# Side-chain swaps in a minibinder against a bacterial HicB family antitoxin

Target, a type II toxin-antitoxin system HicB family antitoxin: MKNIEMTAVFEPCDEGGFIAYVQEIPGINTQGETIEEAKENLADAVNLVFEEMRATIKKGRTSKLITQTMTFSF

Starting design, a 91-residue minibinder: SEKKRKLKEFLKTLQDIEKMIEGEGESLSISAKLQVALAVGEIIEEAKKYRSIRKGAARVAKLVRKAKNVKEGLKIVRDEIKRVREMIAAA

Co-folded model of the target and the binder:
């Protein structure tokens, strides 16, 4: 079973710390003092993007929509 | 100085965020939280050379994500505005 995968990039910064982003989701940049912290912040930001996308899709449609959460695996 | 210019850009971004959050009702929407994350994410990239600016921007995004309501969100942003103004004055 294969899941949808994303590419996390961690850039070490001068004087310490890391910037993190997902190559597939432009515009989201996070930071952490360690890779672990940057990873947690990135995961939270990505989750926020998907929460907003789900909310936006519902608002743009009629009240008769049937919606369902799915996990995609390949 | 380049740092002072970047601090002023961060301040401008924070002030824009403050105005956006002030336009919310009592609850802080997912859309507003995402707009904050996108705005400070730009600052993080553009000012990545300056650790204090990156940390401040990341702090705002993280705390606003966890904020329970508009009142909390405004406090977070206003506290950072104060910190940035102090840094500009010291630069």
């Amino acid at each position: 079973m294969k899941n949808i995968e994303m590419t996390a990039v961690f850039e070490p910064c001068d004087e310490g710390g890391f910037i993190a982003y997902v190559q597939e989701i432009p515009g989201i940049n996070t930071q952490g003092e360690t890779i672990e912290e940057a990873k947690e912040n990135l995961a939270d930001a990505v989750n926020l993007v998907f929460e907003e996308m789900r909310a936006t899709i519902k608002k743009g449609r009629t009240s008769k929509l049937i919606t369902q959460t799915m996990t995609f695996s390949f | 100085s380049e740092k002072k210019r970047k601090l002023k850009e961060f301040l401008k971004t924070l002030q824009d965020i403050e105005k956006m959050i002030e336009g919310e009702g009592e609850s802080l929407s997912i859309s507003a939280k995402l707009q904050v994350a996108l705005a400070v994410g730009e600052i993080i990239e553009e000012a990545k050379k300056y650790r204090s600016i990156r940390k401040g921007a990341a702090r705002v995004a993280k705390l606003v994500r966890k904020a329970k309501n508009v009142k909390e969100g405004l406090k977070i942003v206003r506290d950072e505005i104060k910190r940035v103004r102090e840094m500009i004055a010291a630069a």

The site on the target spans a helical face (including D44, L48, V49, E51 and E52), strands carrying E11, I19, T30 and Q31, and loop residues such as D14, E15, I28, N29 and E33. It mixes hydrophobic patches with many acidic side chains. The binder meets it mainly through its second and third helices and the loop between them.

All structures and binding outcomes described here come from computational prediction, not from measurement. Each round alters the reference, meaning the best design so far, and is compared with it.

## Round 1: K62L

The K62L swap, in the binder's third helix, is predicted to be damaging. K62 only grazes target E37 and N41, yet with leucine there the complex cannot be placed reliably. Losing a positive charge near an acidic surface may matter, but such faint contacts do not explain the result.

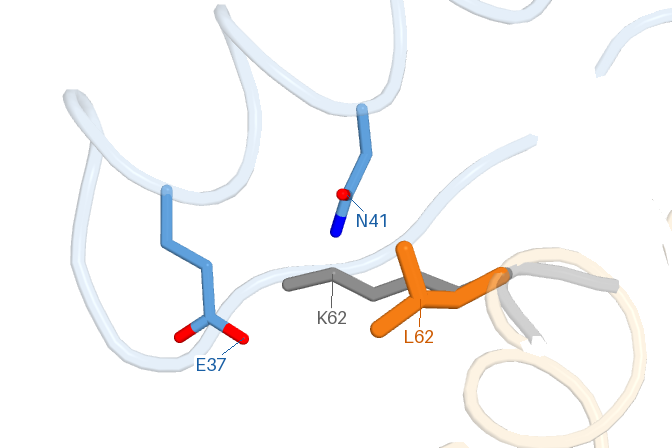
K62L near target E37 and N41, with the variant laid onto the earlier pose; the old side chain is gray, the new one orange and target residues blue. Dashes in these pictures mark polar contacts in a single prediction; a bond that most other predictions lack is treated as absent in the text.

## Round 2: G41H and R54Q

With G41H and R54Q together, predicted binding is weaker. In the reference, binder G41 in the second helix makes a backbone hydrogen bond to target N29. Binder R54, in the third, lies against target C13, I19 and Q31 and hydrogen-bonds to the G16 backbone. The variant has no dependable binding mode. Histidine could crowd a close approach and glutamine could lack arginine's reach, but their effects cannot be separated.

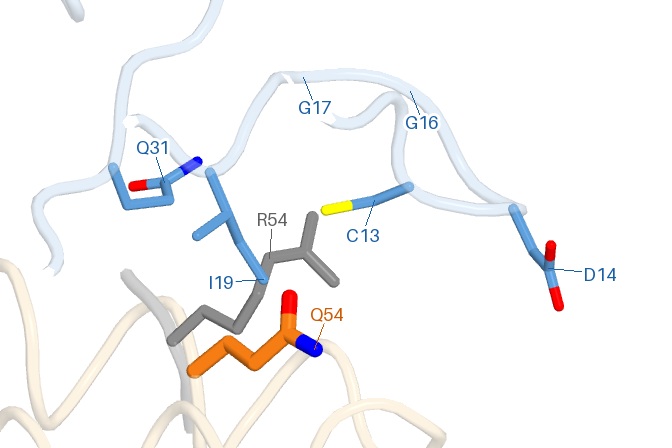
R54Q with target C13, D14, G16, G17, I19 and Q31.

## Round 3: I30N

I30N, in the second helix, is predicted to be tolerated. Isoleucine rests against target E51 and E52, whereas asparagine touches target L48 instead. The position apparently does not require a hydrophobic side chain. With no clear gain, the reference keeps I30.

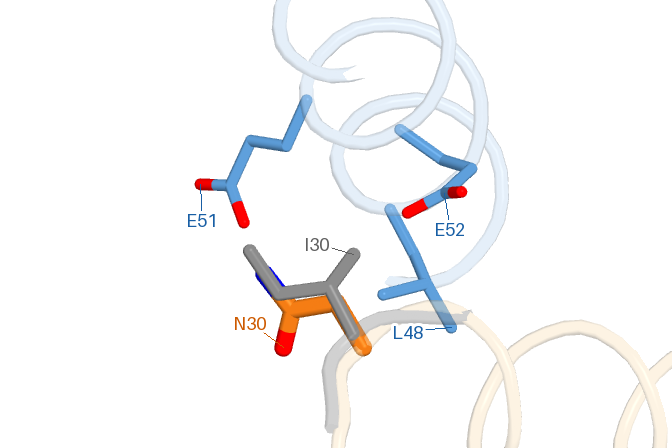
I30N with target L48, E51 and E52.

## Round 4: R65Y

Predicted binding is essentially unchanged by R65Y in the third helix. Arginine contacts target D44 and L48 and forms a salt bridge with D44. Tyrosine touches both residues and trades the salt bridge for a hydrogen bond to target N47, which may compensate. R65 stays.

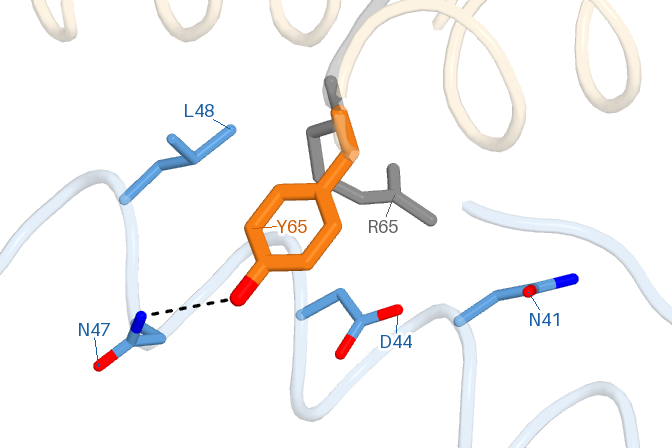
R65Y with target N41, D44, N47 and L48.

## Round 5: K33W

Introducing K33W in the second helix weakens predicted binding. Lysine sits against target L48, a contact its hydrocarbon stem can supply while the charged tip stays solvated. With tryptophan, the binder's placement becomes uncertain. A rigid, uncharged ring system may be a poor substitute for that flexible chain, despite the hydrophobic neighbour.

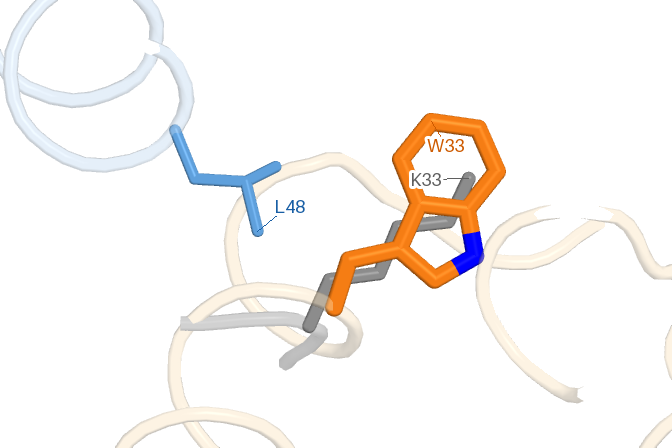
K33W beside target L48.

## Round 6: G41N

On its own, G41N is predicted to be damaging. Glycine's backbone hydrogen-bonds to target N29 in the reference, and the asparagine variant yields no trustworthy complex. The second helix may pass too close to the target here to admit such a side chain. That would also fit round 2, although a second swap was present there.

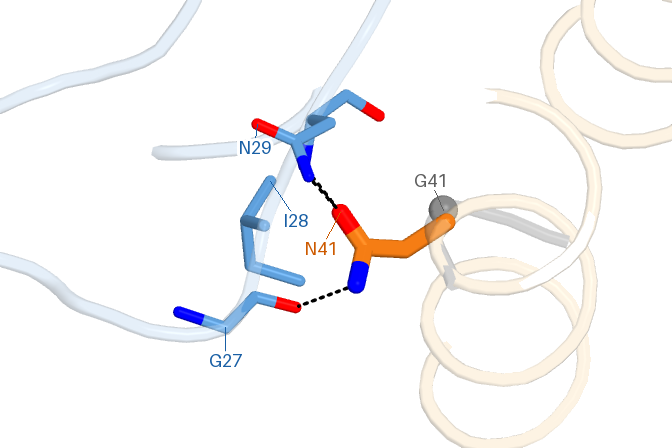
G41N with target G27, I28 and N29.

## Round 7: K55R

The conservative swap K55R, in the third helix, is predicted to be tolerated. Lysine touches target E33 and makes a backbone hydrogen bond to target Q31. Arginine adds a salt bridge to E33, but the Q31 bond is no longer seen. The new charge pair brings no net benefit, and the swap is not adopted.

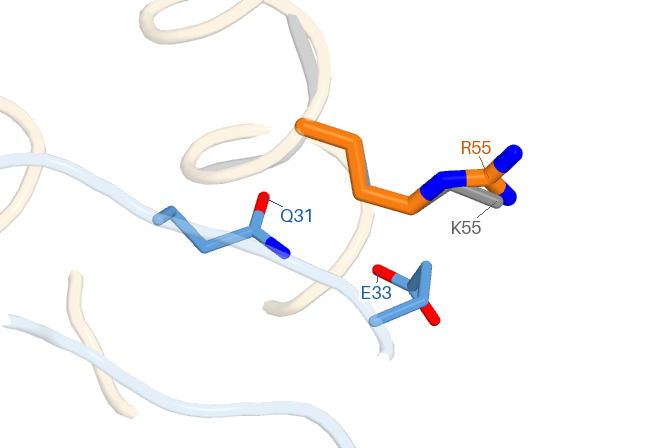
K55R with target Q31 and E33.

## Round 8: L38K

With L38K in the second helix, predicted binding is stronger. Leucine contacts target G27 and I28, while lysine retains only I28. Elsewhere, the backbone hydrogen bond from binder S31 to target E52 disappears. These losses do not account for the gain. One possibility is that lysine preserves enough hydrophobic contact while adding a charge that complements the acidic target. This variant becomes the reference.

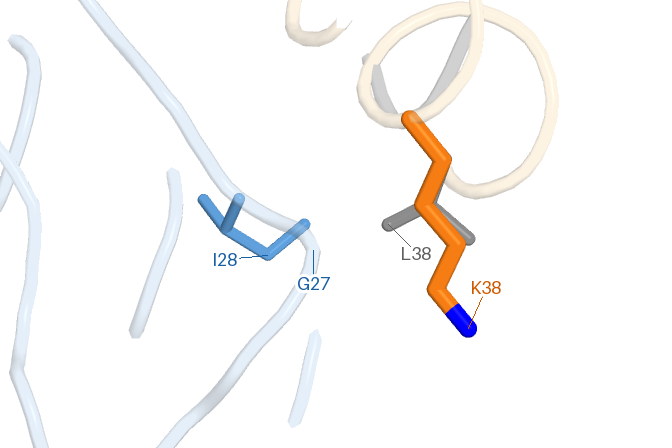
L38K with target G27 and I28.

## Round 9: I44N and R65N

The combination of I44N and R65N is predicted to be severely damaging. In the reference, binder I44 in the second helix nestles against target I19, N29, T30 and Q31, while binder R65 forms its salt bridge with target D44. The variant cannot be positioned with confidence. Short, polar asparagines plausibly remove both a hydrophobic anchor and a charge pair, though the share of each is unknown.

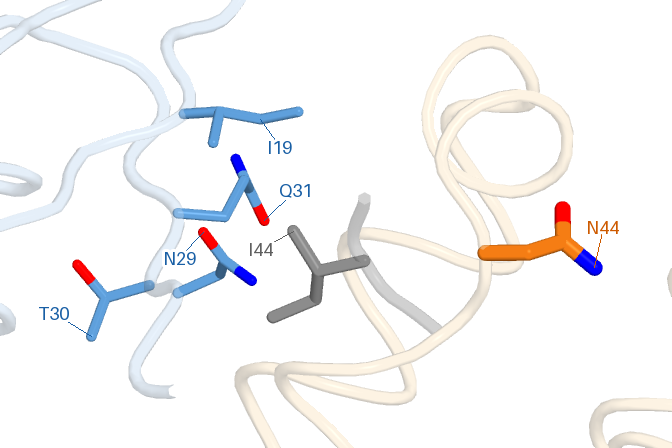
I44N with target I19, N29, T30 and Q31, the variant laid onto the earlier pose.

## Round 10: K55R

Applied to the reference that now carries K38, K55R leaves predicted binding about level. Both side chains touch target E33, and only arginine forms a salt bridge with it. Exposed charge pairs often yield little because they compete with water, which may be the case here. The reference retains K55.

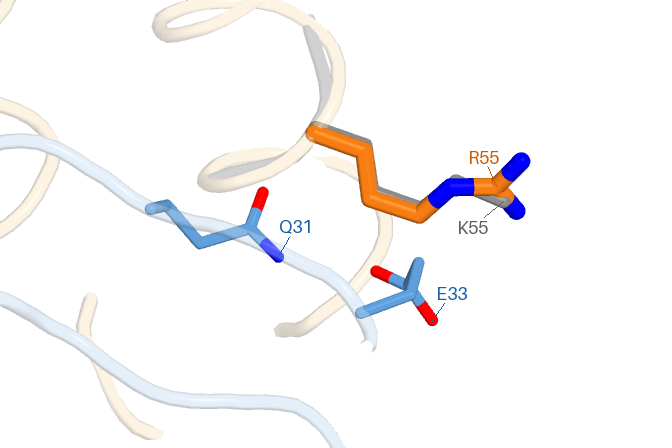
K55R shown against target Q31 and E33.

## Round 11: E22K

E22K, in the first helix, is predicted to be tolerated. Neither side chain makes a persistent contact with the target. Adding positive charge away from the interface therefore seems insufficient to help, and the swap is not carried forward.

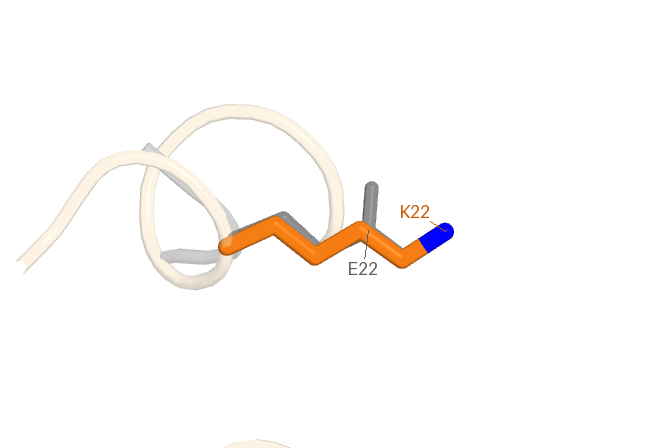
E22K, with no target residue close enough to be drawn.

## Round 12: I44M

Predicted binding is weaker with I44M. Methionine keeps isoleucine's contacts with target T30 and Q31 but loses those with I19 and N29. Both side chains are hydrophobic, so shape probably matters: compact, branched isoleucine seems to fit this strand surface better. The result also makes I44N a plausible contributor in round 9.

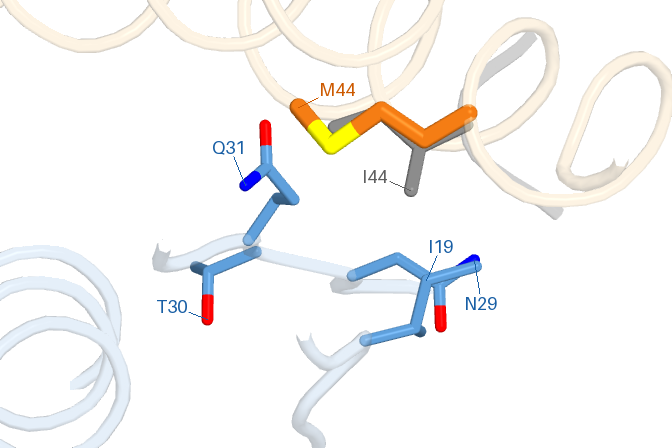
I44M with target I19, N29, T30 and Q31.

## Round 13: S31G

The S31G swap in the second helix is predicted to be tolerated. Serine only brushes target E52 in this reference, and glycine does the same. The hydroxyl appears to contribute little here, but removing it offers no advantage, so S31 remains.

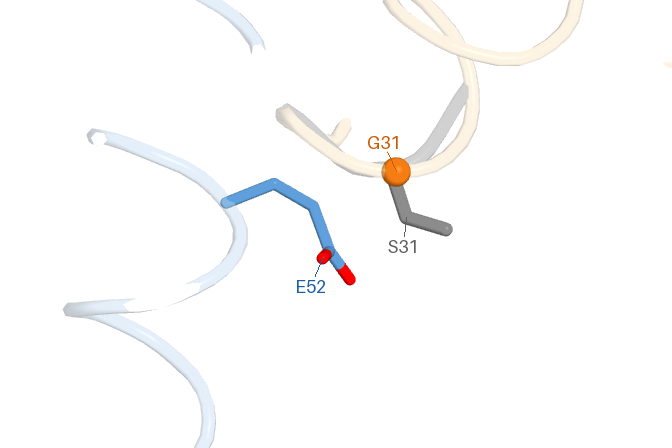
S31G beside target E52.

## Round 14: K33F and L34F

When K33F and L34F are introduced together, predicted binding is much weaker. Binder K33 normally meets target L48, and its neighbour L34 lies against target L48, V49 and E52. No convincing arrangement emerges with the two phenylalanines. Adjacent aromatic rings may overfill the space against the target helix, but neither swap can be singled out.

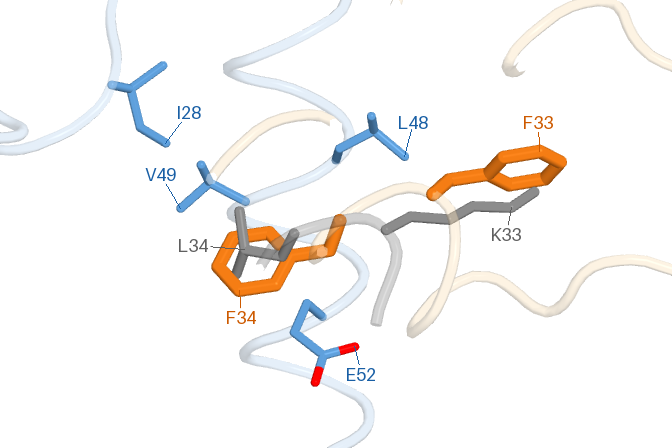
L34F and K33F with target I28, L48, V49 and E52.

## Round 15: K33I

K33I is predicted to be damaging. Isoleucine still contacts target L48, and binder S31 even gains a hydrogen bond to target E52, so the contacts offer no clear explanation. Tryptophan, phenylalanine and isoleucine all remove lysine's charge and flexibility. Those properties, rather than size alone, may be what this position needs.

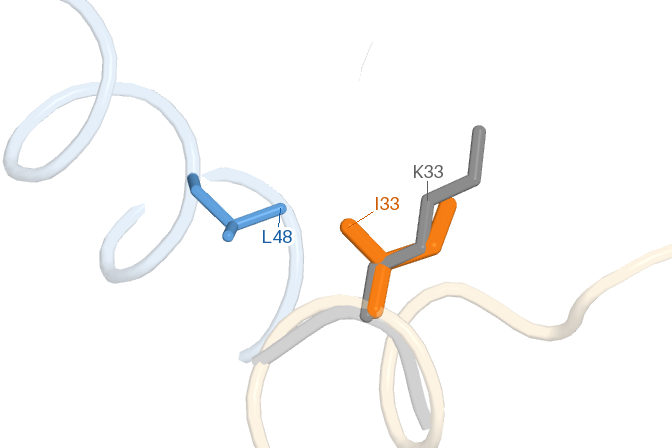
K33I beside target L48.

## Round 16: E45K

The charge reversal E45K, in the second helix, is predicted to be advantageous. Glutamate lies close to target E11, placing two negative charges together, whereas lysine rests against target N29. Binder G41 loses its backbone hydrogen bond to N29, and binder I44 loses its contact with the same residue. Relief of repulsion probably outweighs these losses, since lysine forms no new salt bridge. The variant becomes the reference.

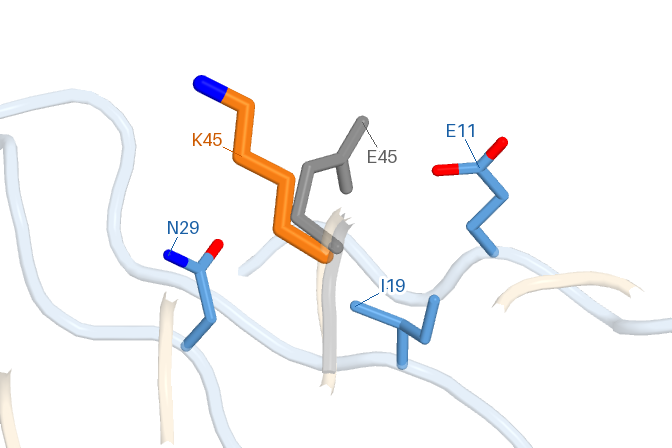
E45K with target E11, I19 and N29.

## Round 17: A37V and K55R

Pairing A37V with K55R gives stronger predicted binding. In the second helix, alanine scarcely reaches target L48, while the larger valine packs against it. Arginine again forms a salt bridge with target E33. Two hydrogen bonds to the target D14 backbone also appear, one from the backbone of binder K48 and one from binder R54.

K55R alone made no clear difference on earlier references, which makes the valine packing a tempting explanation. However, neither swap is tested alone on this reference, so the gain belongs to the pair. Both are carried forward.

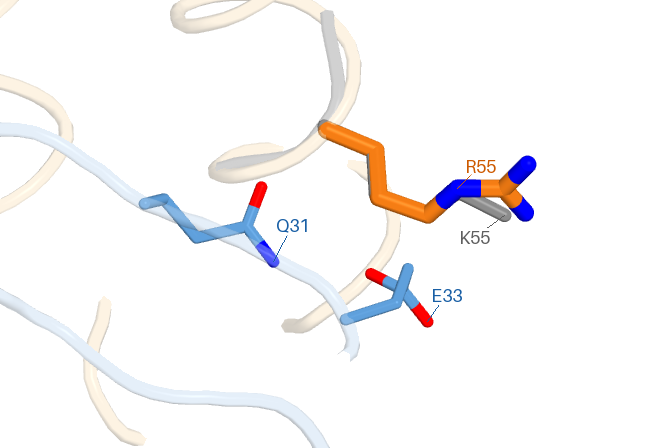
K55R with target Q31 and E33.

## The resulting design

The best design carries A37V, L38K, E45K and K55R. Its predicted binding is much stronger than that of the starting design, and its interface is modelled with confidence.

Final sequence: SEKKRKLKEFLKTLQDIEKMIEGEGESLSISAKLQVVKAVGEIIKEAKKYRSIRRGAARVAKLVRKAKNVKEGLKIVRDEIKRVREMIAAA

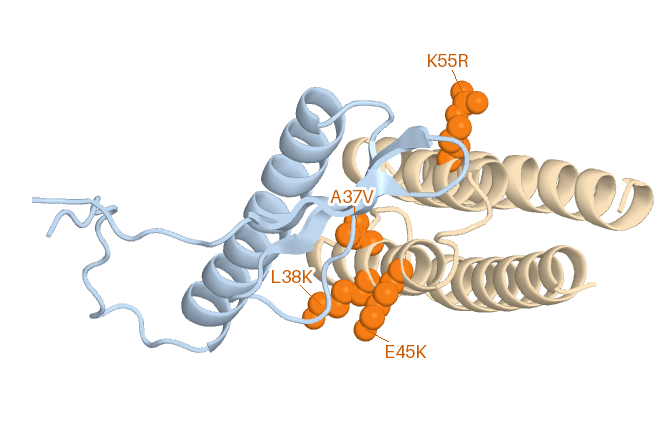
The whole final complex, with the target pale blue, the binder pale orange and side chains that differ from the start shown as orange spheres.

## What this target wants from a binder

The predictions favor modestly sized hydrophobic side chains at the packing sites. Binder I44 covers target I19, T30 and Q31, and fares better than methionine. Binder L34 and V37 meet the target helix around L48, although neither is tested in isolation.

They also favor positive charge at selected interface positions: lysine at binder 33, 38 and 45, and retention of K62. In the final model, binder K48 pairs with target E11, R51 and R55 with target E33, and R65 with target D44, while binder R54 hydrogen-bonds to the backbone of target D14 and G16. Binder positions 30, 31 and 65 accept some variation, and extra positive charge at 22, away from the interface, brings no predicted benefit.

The predictions argue against an acidic residue at binder 45 near target E11, hydrophobic replacements for binder K33 or K62, and enlarging binder G41. Paired phenylalanines at binder 33 and 34, and paired asparagines at 44 and 65, are the most strongly disfavored.